The target is a PaaI family thioesterase from Brevibacterium.

Target sequence: MIRKYRPVHGGAHVVIAESLASLHSYFISGRPVVGVDLNATHVRAAKDGHVHATATLNHHGRTMINHEVRMTDDEGRLLSIVRITNMVLGAKR

Starting nanobody sequence: QVQLVESGGGLVQAGGSLRLSCAASGNIHDLFVMGWYRQTPGSQRELVATILLSKDDYAGNTNYVDSVKGRFTISGDNAKNTVYLQMSSLKPEDTAVYYCNLADVDLDSGALDAYWGQGTQVTVSS

Predicted structure:
Amino acid sequence: MIRKYRPVHGGAHVVIAESLASLHSYFISGRPVVGVDLNATHVRAAKDGHVHATATLNHHGRTMINHEVRMTDDEGRLLSIVRITNMVLGAKR
Amino acid sequence: QVQLVESGGGLVQAGGSLRLSCAASGNIHDLFVMGWYRQTPGSQRELVATILLSKDDYAGNTNYVDSVKGRFTISGDNAKNTVYLQMSSLKPEDTAVYYCNLADVDLDSGALDAYWGQGTQVTVSS
Repeated sequence: MIRKYRPVHGGAHVVIAESLASLHSYFISGRPVVGVDLNATHVRAAKDGHVHATATLNHHGRTMINHEVRMTDDEGRLLSIVRITNMVLGAKR
Repeated sequence: QVQLVESGGGLVQAGGSLRLSCAASGNIHDLFVMGWYRQTPGSQRELVATILLSKDDYAGNTNYVDSVKGRFTISGDNAKNTVYLQMSSLKPEDTAVYYCNLADVDLDSGALDAYWGQGTQVTVSS
């Protein structure tokens, strides 16, 4: 589980979530990755304050890695859920 | 821009120990991964270990290739942007050039960048 704290407004949630998932994918695979699928559901508008992003690993295969990133406000209320699938580059056959 | 400087390599007998260090300098963002890779002549560079680091309280998750689990320990000092690889119970097959790597994310822009060190030789004699 990875947590990150940022003063972020609006639609930046997707960019942050994808970057966090990609970094974690690099951490567990040790190899560069690319994003191959992303789905976002925004359930609450962000207000002033900070956005807390928590990445959870759902699947770690040899070539595919899937994360869910939950974006919450300072009171712990859910703002967005983003699911990201990365592909590991250069994975051996 | 980030520079990585490895140190601590050398010649050691089988069963021995070495500690590698990698100091990072330059502009590193809030969340980053550092790791050790190794390469023998004629082969691709392979993962040894990674550590996920942050300037937050949630640093220190580690990952290892199976062949070094229980023998090698990666650790970090977030304040110094330095990682260590403690290698124990060394085998001749651990002989390689060991490279330090850093990947970070600028959460403002989403940019992910990776940097490599020059490498340090580890030689394990039988």

All structures and binding effects described here are predicted by computation, and none has been measured in a laboratory.

## Variant 1

What does L52V/L107Y, in the binder's CDR2 and CDR3 loops, do?

Prediction: It is severely damaging. In the starting design, which remains the parent, L52 rests against target I2, L23 and F27, and L107 against target K4. The variant has no reliable pose, so neither edit can be singled out.

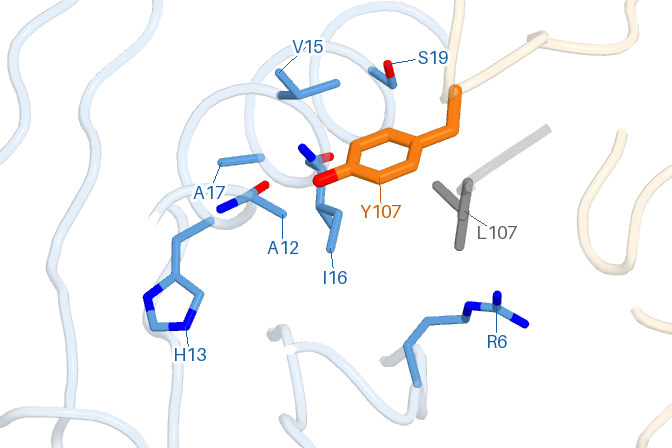
L107Y overlaid on the parent's pose, with the old side chain gray, the new one orange, and target residues including V15, I16 and S19 blue. In every panel, a dashed line is a polar contact in that particular model; a bond that most other predictions lack is treated as absent in the text.

## Variant 2

How does L52V/L107H fare, with histidine at 107?

Prediction: It is far inferior by the score, again without a dependable pose. The shared L52V may remove useful hydrophobic contact, but it is never tested alone.

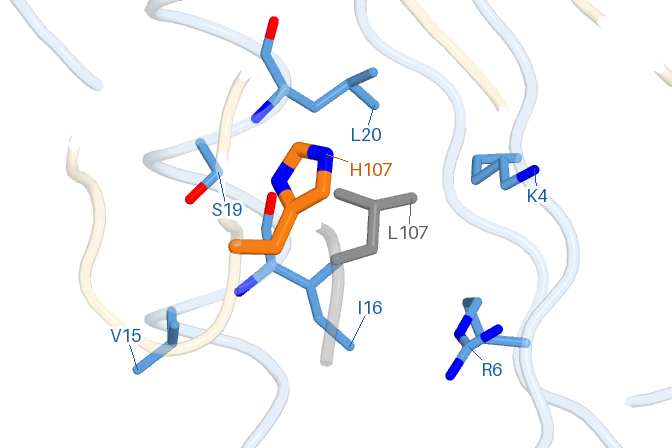
L107H overlaid on the parent's pose, near target K4, I16, S19 and L20.

## Variant 3

What if F32V/D108R shrinks a CDR1 residue and reverses a CDR3 charge?

Prediction: The pair is damaging. Position 32 only grazes target L23 either way, while R108 gives up the aspartate's salt bridge to target R6. Binder D30 also loses its bridge to target K4, although binder L112 gains target Y26. The lost charge pairing may contribute, but so may F32V.

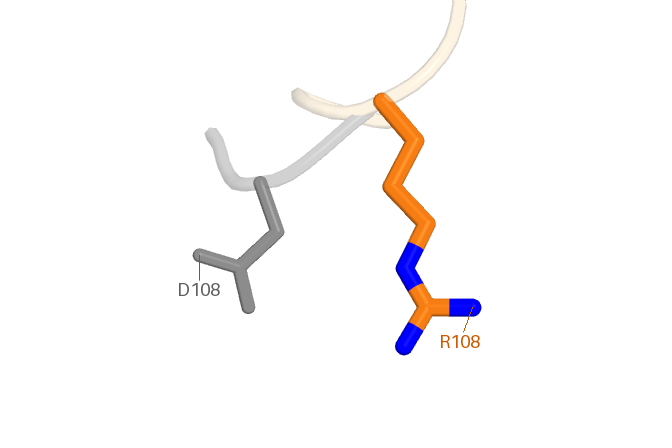
D108R, with the parent overlaid on the variant's pose.

## Variant 4

Does S109R, adding a positive charge to CDR3, matter?

Prediction: It is tolerated, with no real change, and the parent stays. Serine brushes target V15, whereas arginine finds no steady partner. The bridge from binder D30 to target K4 is again lost, and binder L112 again gains target Y26.

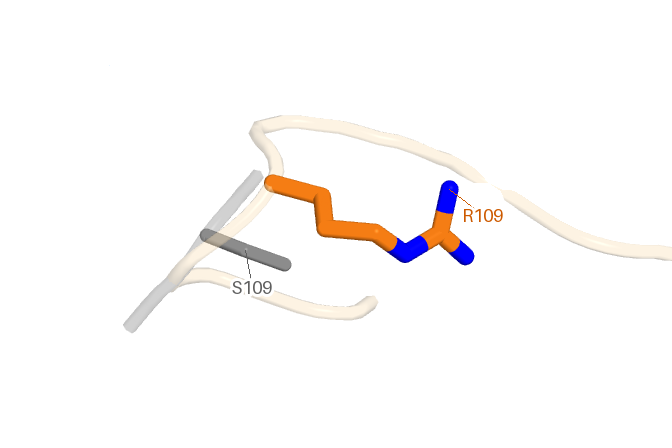
S109R in close-up.

## Variant 5

What comes of T50W in CDR2?

Prediction: The edit is highly damaging. Threonine lies against target F27 and hydrogen-bonds to its backbone. With tryptophan the binder cannot be placed reliably, which suggests too little room for the rings.

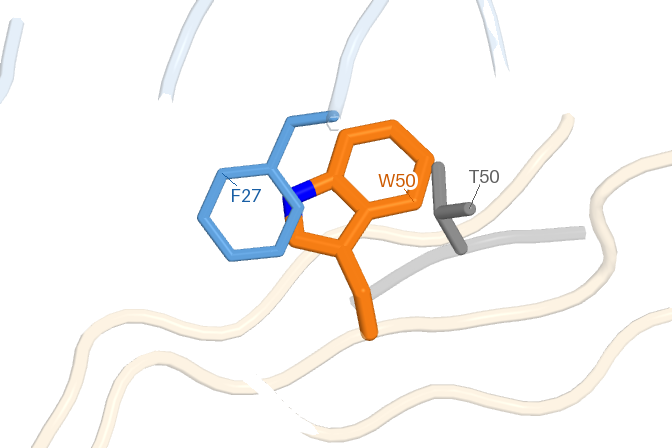
T50W beside target F27.

## Variant 6

How does CDR1 respond to F32R?

Prediction: The variant is inferior by the score. Both side chains merely skim target L23, and binder N63 even gains a hydrogen bond to the backbone of target F27. The contacts do not explain the loss.

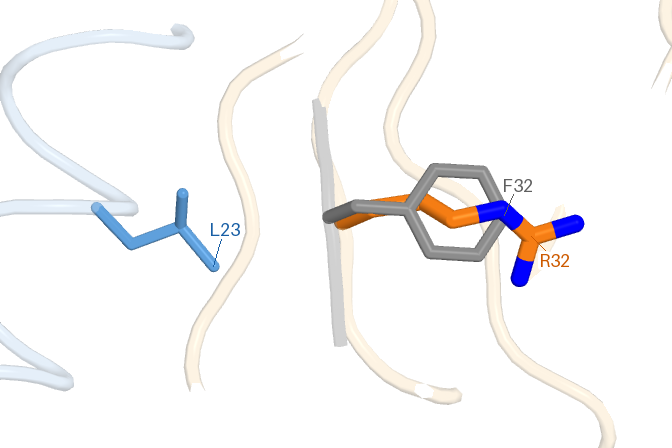
F32R beside target L23.

## Variant 7

What happens when T50A/S109R edits CDR2 and CDR3 together?

Prediction: The combination is advantageous and becomes the parent. A50 loses threonine's hydrogen bond but still touches target F27, whose backbone now bonds to binder N63. R109 has no stable contact and made no difference alone, so T50A is the likely cause. A smaller side chain may let target F27 settle more comfortably.

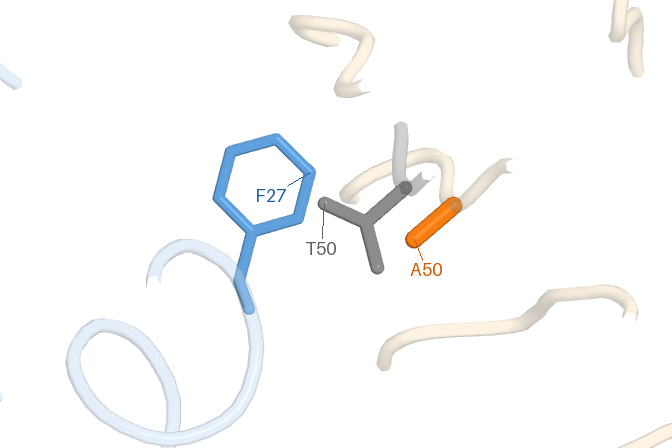
T50A beside target F27.

## Variant 8

What does the larger side chain of A103L do in CDR3?

Prediction: It is strongly damaging. Alanine sits against target Y26, and leucine leaves no trustworthy pose. The methyl group probably already fills the available space.

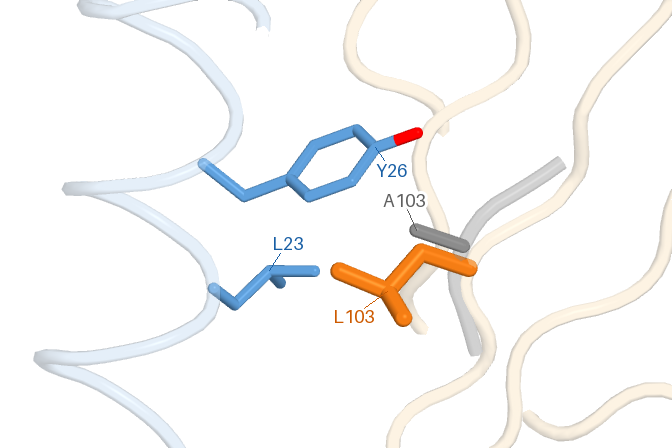
A103L near target L23 and Y26.

## Variant 9

Does removing a CDR3 methyl group with A111G make a difference?

Prediction: The variant is superior by the score and is carried forward. Both residues hardly reach target S19, so the contacts offer no explanation. Glycine may let the loop bend more easily.

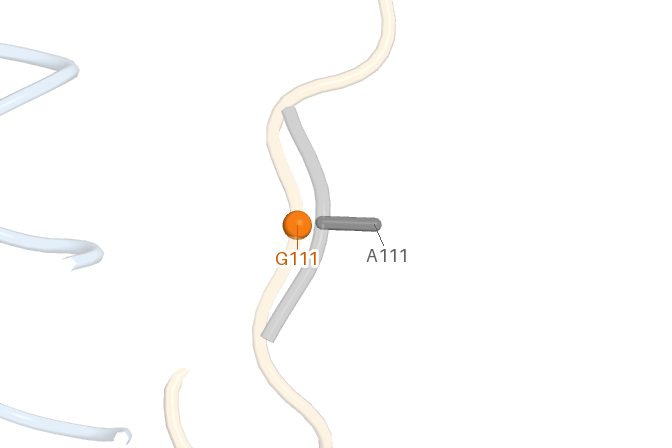
A111G in close-up.

## Variant 10

How does L31D/N101T, in CDR1 and CDR3, compare with the parent?

Prediction: It is far inferior by the score. Position 31 trades hydrophobic contact with target L23 for a salt bridge to target K4, while T101 keeps asparagine's hydrogen bond to target Y26. Losing the nonpolar contact is a plausible cause, though the edits are not separated.

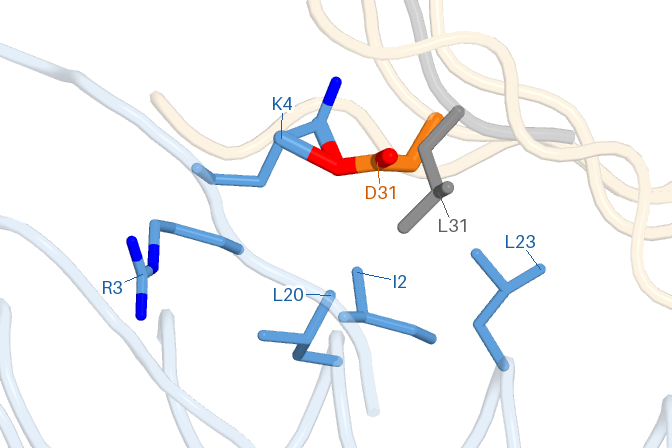
L31D near target R3, K4 and L23.

## Variant 11

What about R109K, which keeps the charge in CDR3?

Prediction: The swap is tolerated but brings no gain, so R109 stays. In these models either side chain only brushes target V15, consistent with a peripheral position.

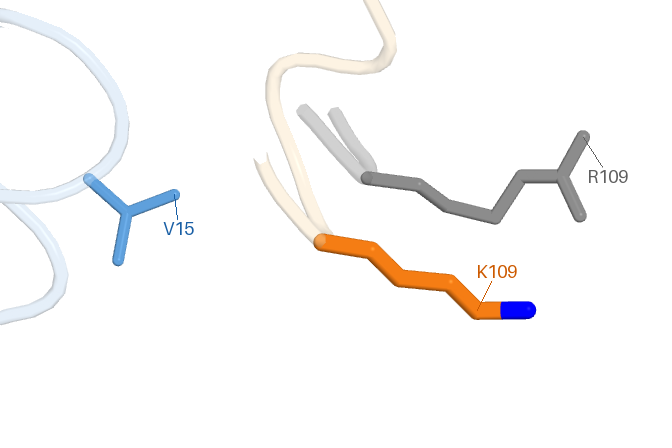
R109K beside target V15.

## Variant 12

What if L107F/A114L enlarges two hydrophobic CDR3 residues?

Prediction: This is advantageous, and both edits join the parent. By now L107 lies against target I16, S19 and L20; phenylalanine keeps these and adds target Y5. L114 rests on target Y26, which alanine scarcely reached. Binder Y37 gains a hydrogen bond to that tyrosine, while binder V105 loses target L23. Fuller hydrophobic coverage probably helps, through either edit or both.

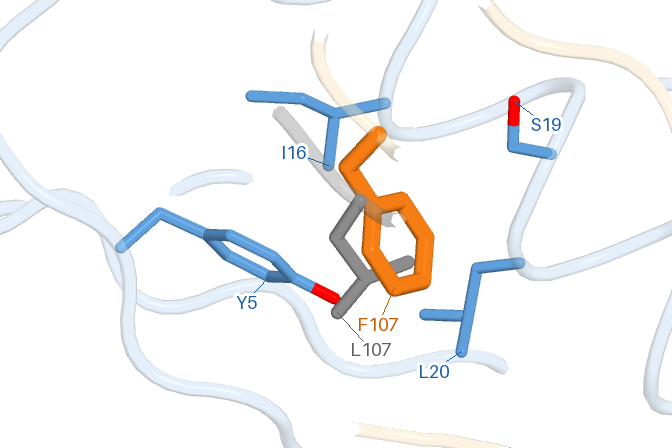
L107F among target Y5, I16, S19 and L20.

## Variant 13

What follows from N101R at the base of CDR3?

Prediction: The edit is damaging. Arginine preserves the hydrogen bond to target Y26, but binder framework residue L47 loses contact with target G30. The long, charged side chain may push these surfaces apart.

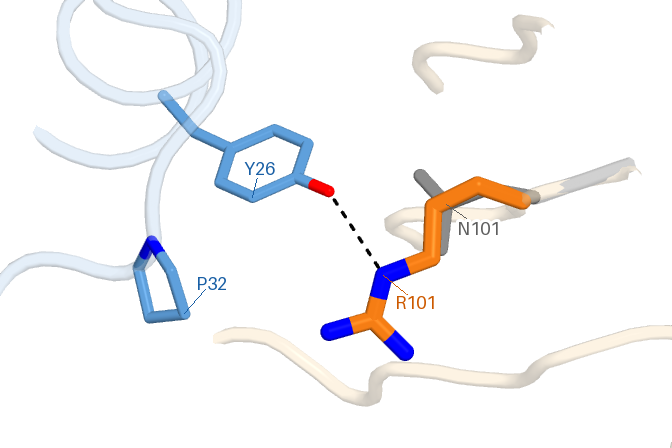
N101R near target Y26 and P32.

## Variant 14

How does V105F, another aromatic ring in CDR3, fare?

Prediction: By the score it is inferior. Valine touches target S19, and phenylalanine adds target L20 and L23, while the backbone of binder G111 gains a hydrogen bond to target S19. However, binder F107 loses target S19 and L20, and binder L112 loses target Y26. The ring seems to displace its neighbours.

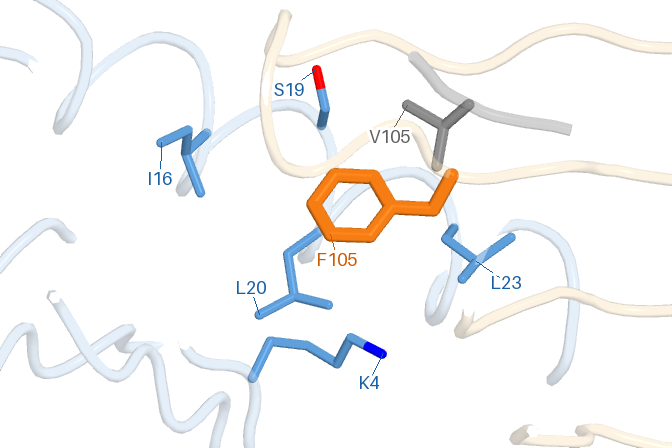
V105F near target S19, L20 and L23.

## Variant 15

What does G110Q/L112V do in CDR3?

Prediction: It is tolerated without improving on the parent, which stays. Q110 lies against target V15 and E18, where glycine made little contact. V112 holds target S22 and L23 but loses Y26, and binder V105 regains target L23. Gains and losses may cancel.

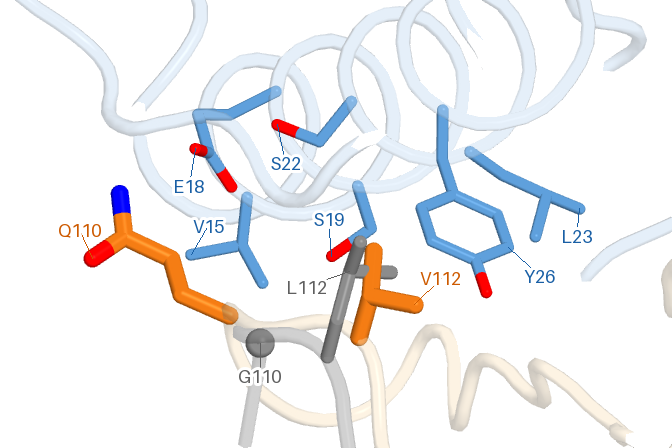
G110Q/L112V near target V15, E18, S22, L23 and Y26.

## Variant 16

How does D30P/F107Y, in CDR1 and CDR3, turn out?

Prediction: The result is about level with the parent, and neither edit is kept. Proline forfeits the salt bridge that D30 now makes with target R3. Y107 hydrogen-bonds to target Y5 but leaves target L20. Binder V105 regains target L23, and the backbones of binder D106 and G111 bond to target S19, perhaps offsetting the losses.

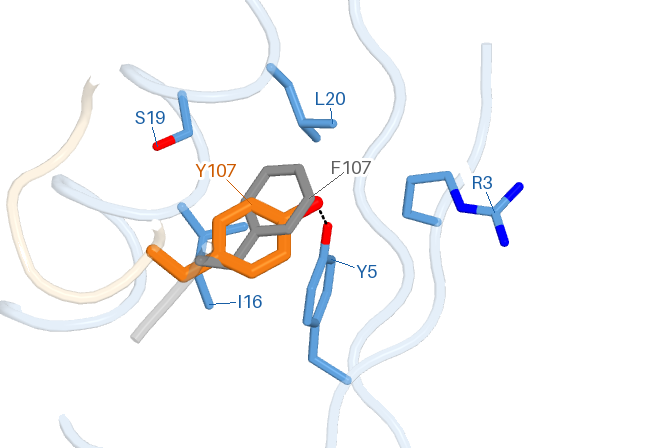
F107Y near target Y5, I16, S19 and L20.

## Variant 17

What if A50I/G111T puts branched side chains in CDR2 and CDR3?

Prediction: The pair is severely damaging. Position 50 still meets target F27, and 111 still grazes target S19. Binder L112 loses target Y26, while binder V105 gains target L23. These modest shifts hardly explain the drop, though it fits a preference for small residues at either position.

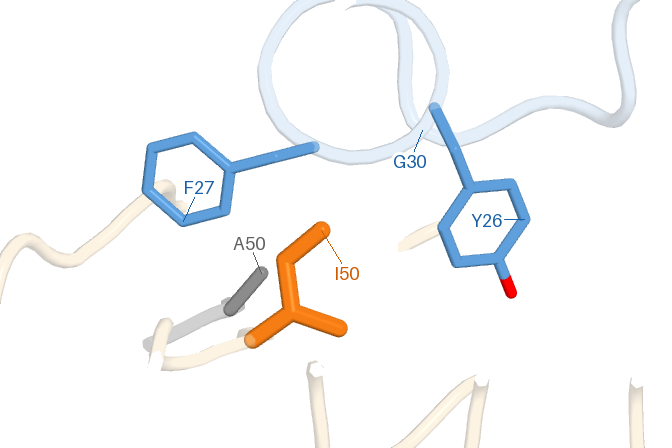
A50I near target Y26, F27 and G30.

## What the predictions favor

The best design is variant 12, which carries T50A/L107F/S109R/A111G/A114L and is far superior to the start by the score, with a confidently modelled interface.

Final sequence: QVQLVESGGGLVQAGGSLRLSCAASGNIHDLFVMGWYRQTPGSQRELVAAILLSKDDYAGNTNYVDSVKGRFTISGDNAKNTVYLQMSSLKPEDTAVYYCNLADVDFDRGGLDLYWGQGTQVTVSS

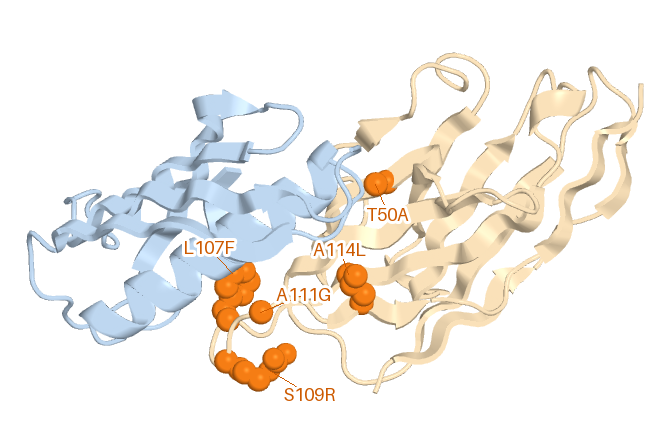
The final complex, with the target pale blue, the binder pale orange, and side chains that differ from the start as orange spheres.

The predictions favor hydrophobic cover over the target's helical residues, especially L23, Y26 and F27. Binder L31, V33 and L112 cover target L23, while binder V33, A50, L52, N61 and N63 surround target F27. Target Y26 meets binder A103, L112 and L114, with hydrogen bonds from binder Y37 and N101. In this design, an aromatic ring at binder 107 suits the patch around target Y5 and I16, and acidic binder D30 and D108 pair with target R3 and R6.

Small binder residues are favored where space or loop shape appears to matter: alanine at 50 and 103, valine at 105 and glycine at 111. Position 109 accepts serine, arginine or lysine. The predictions argue against bulk at binder 50, 103 and 105, and against arginine at 32 or 101. Shortening L52, making L31 acidic and reversing the charge of D108 also look risky, although each is seen only alongside another edit.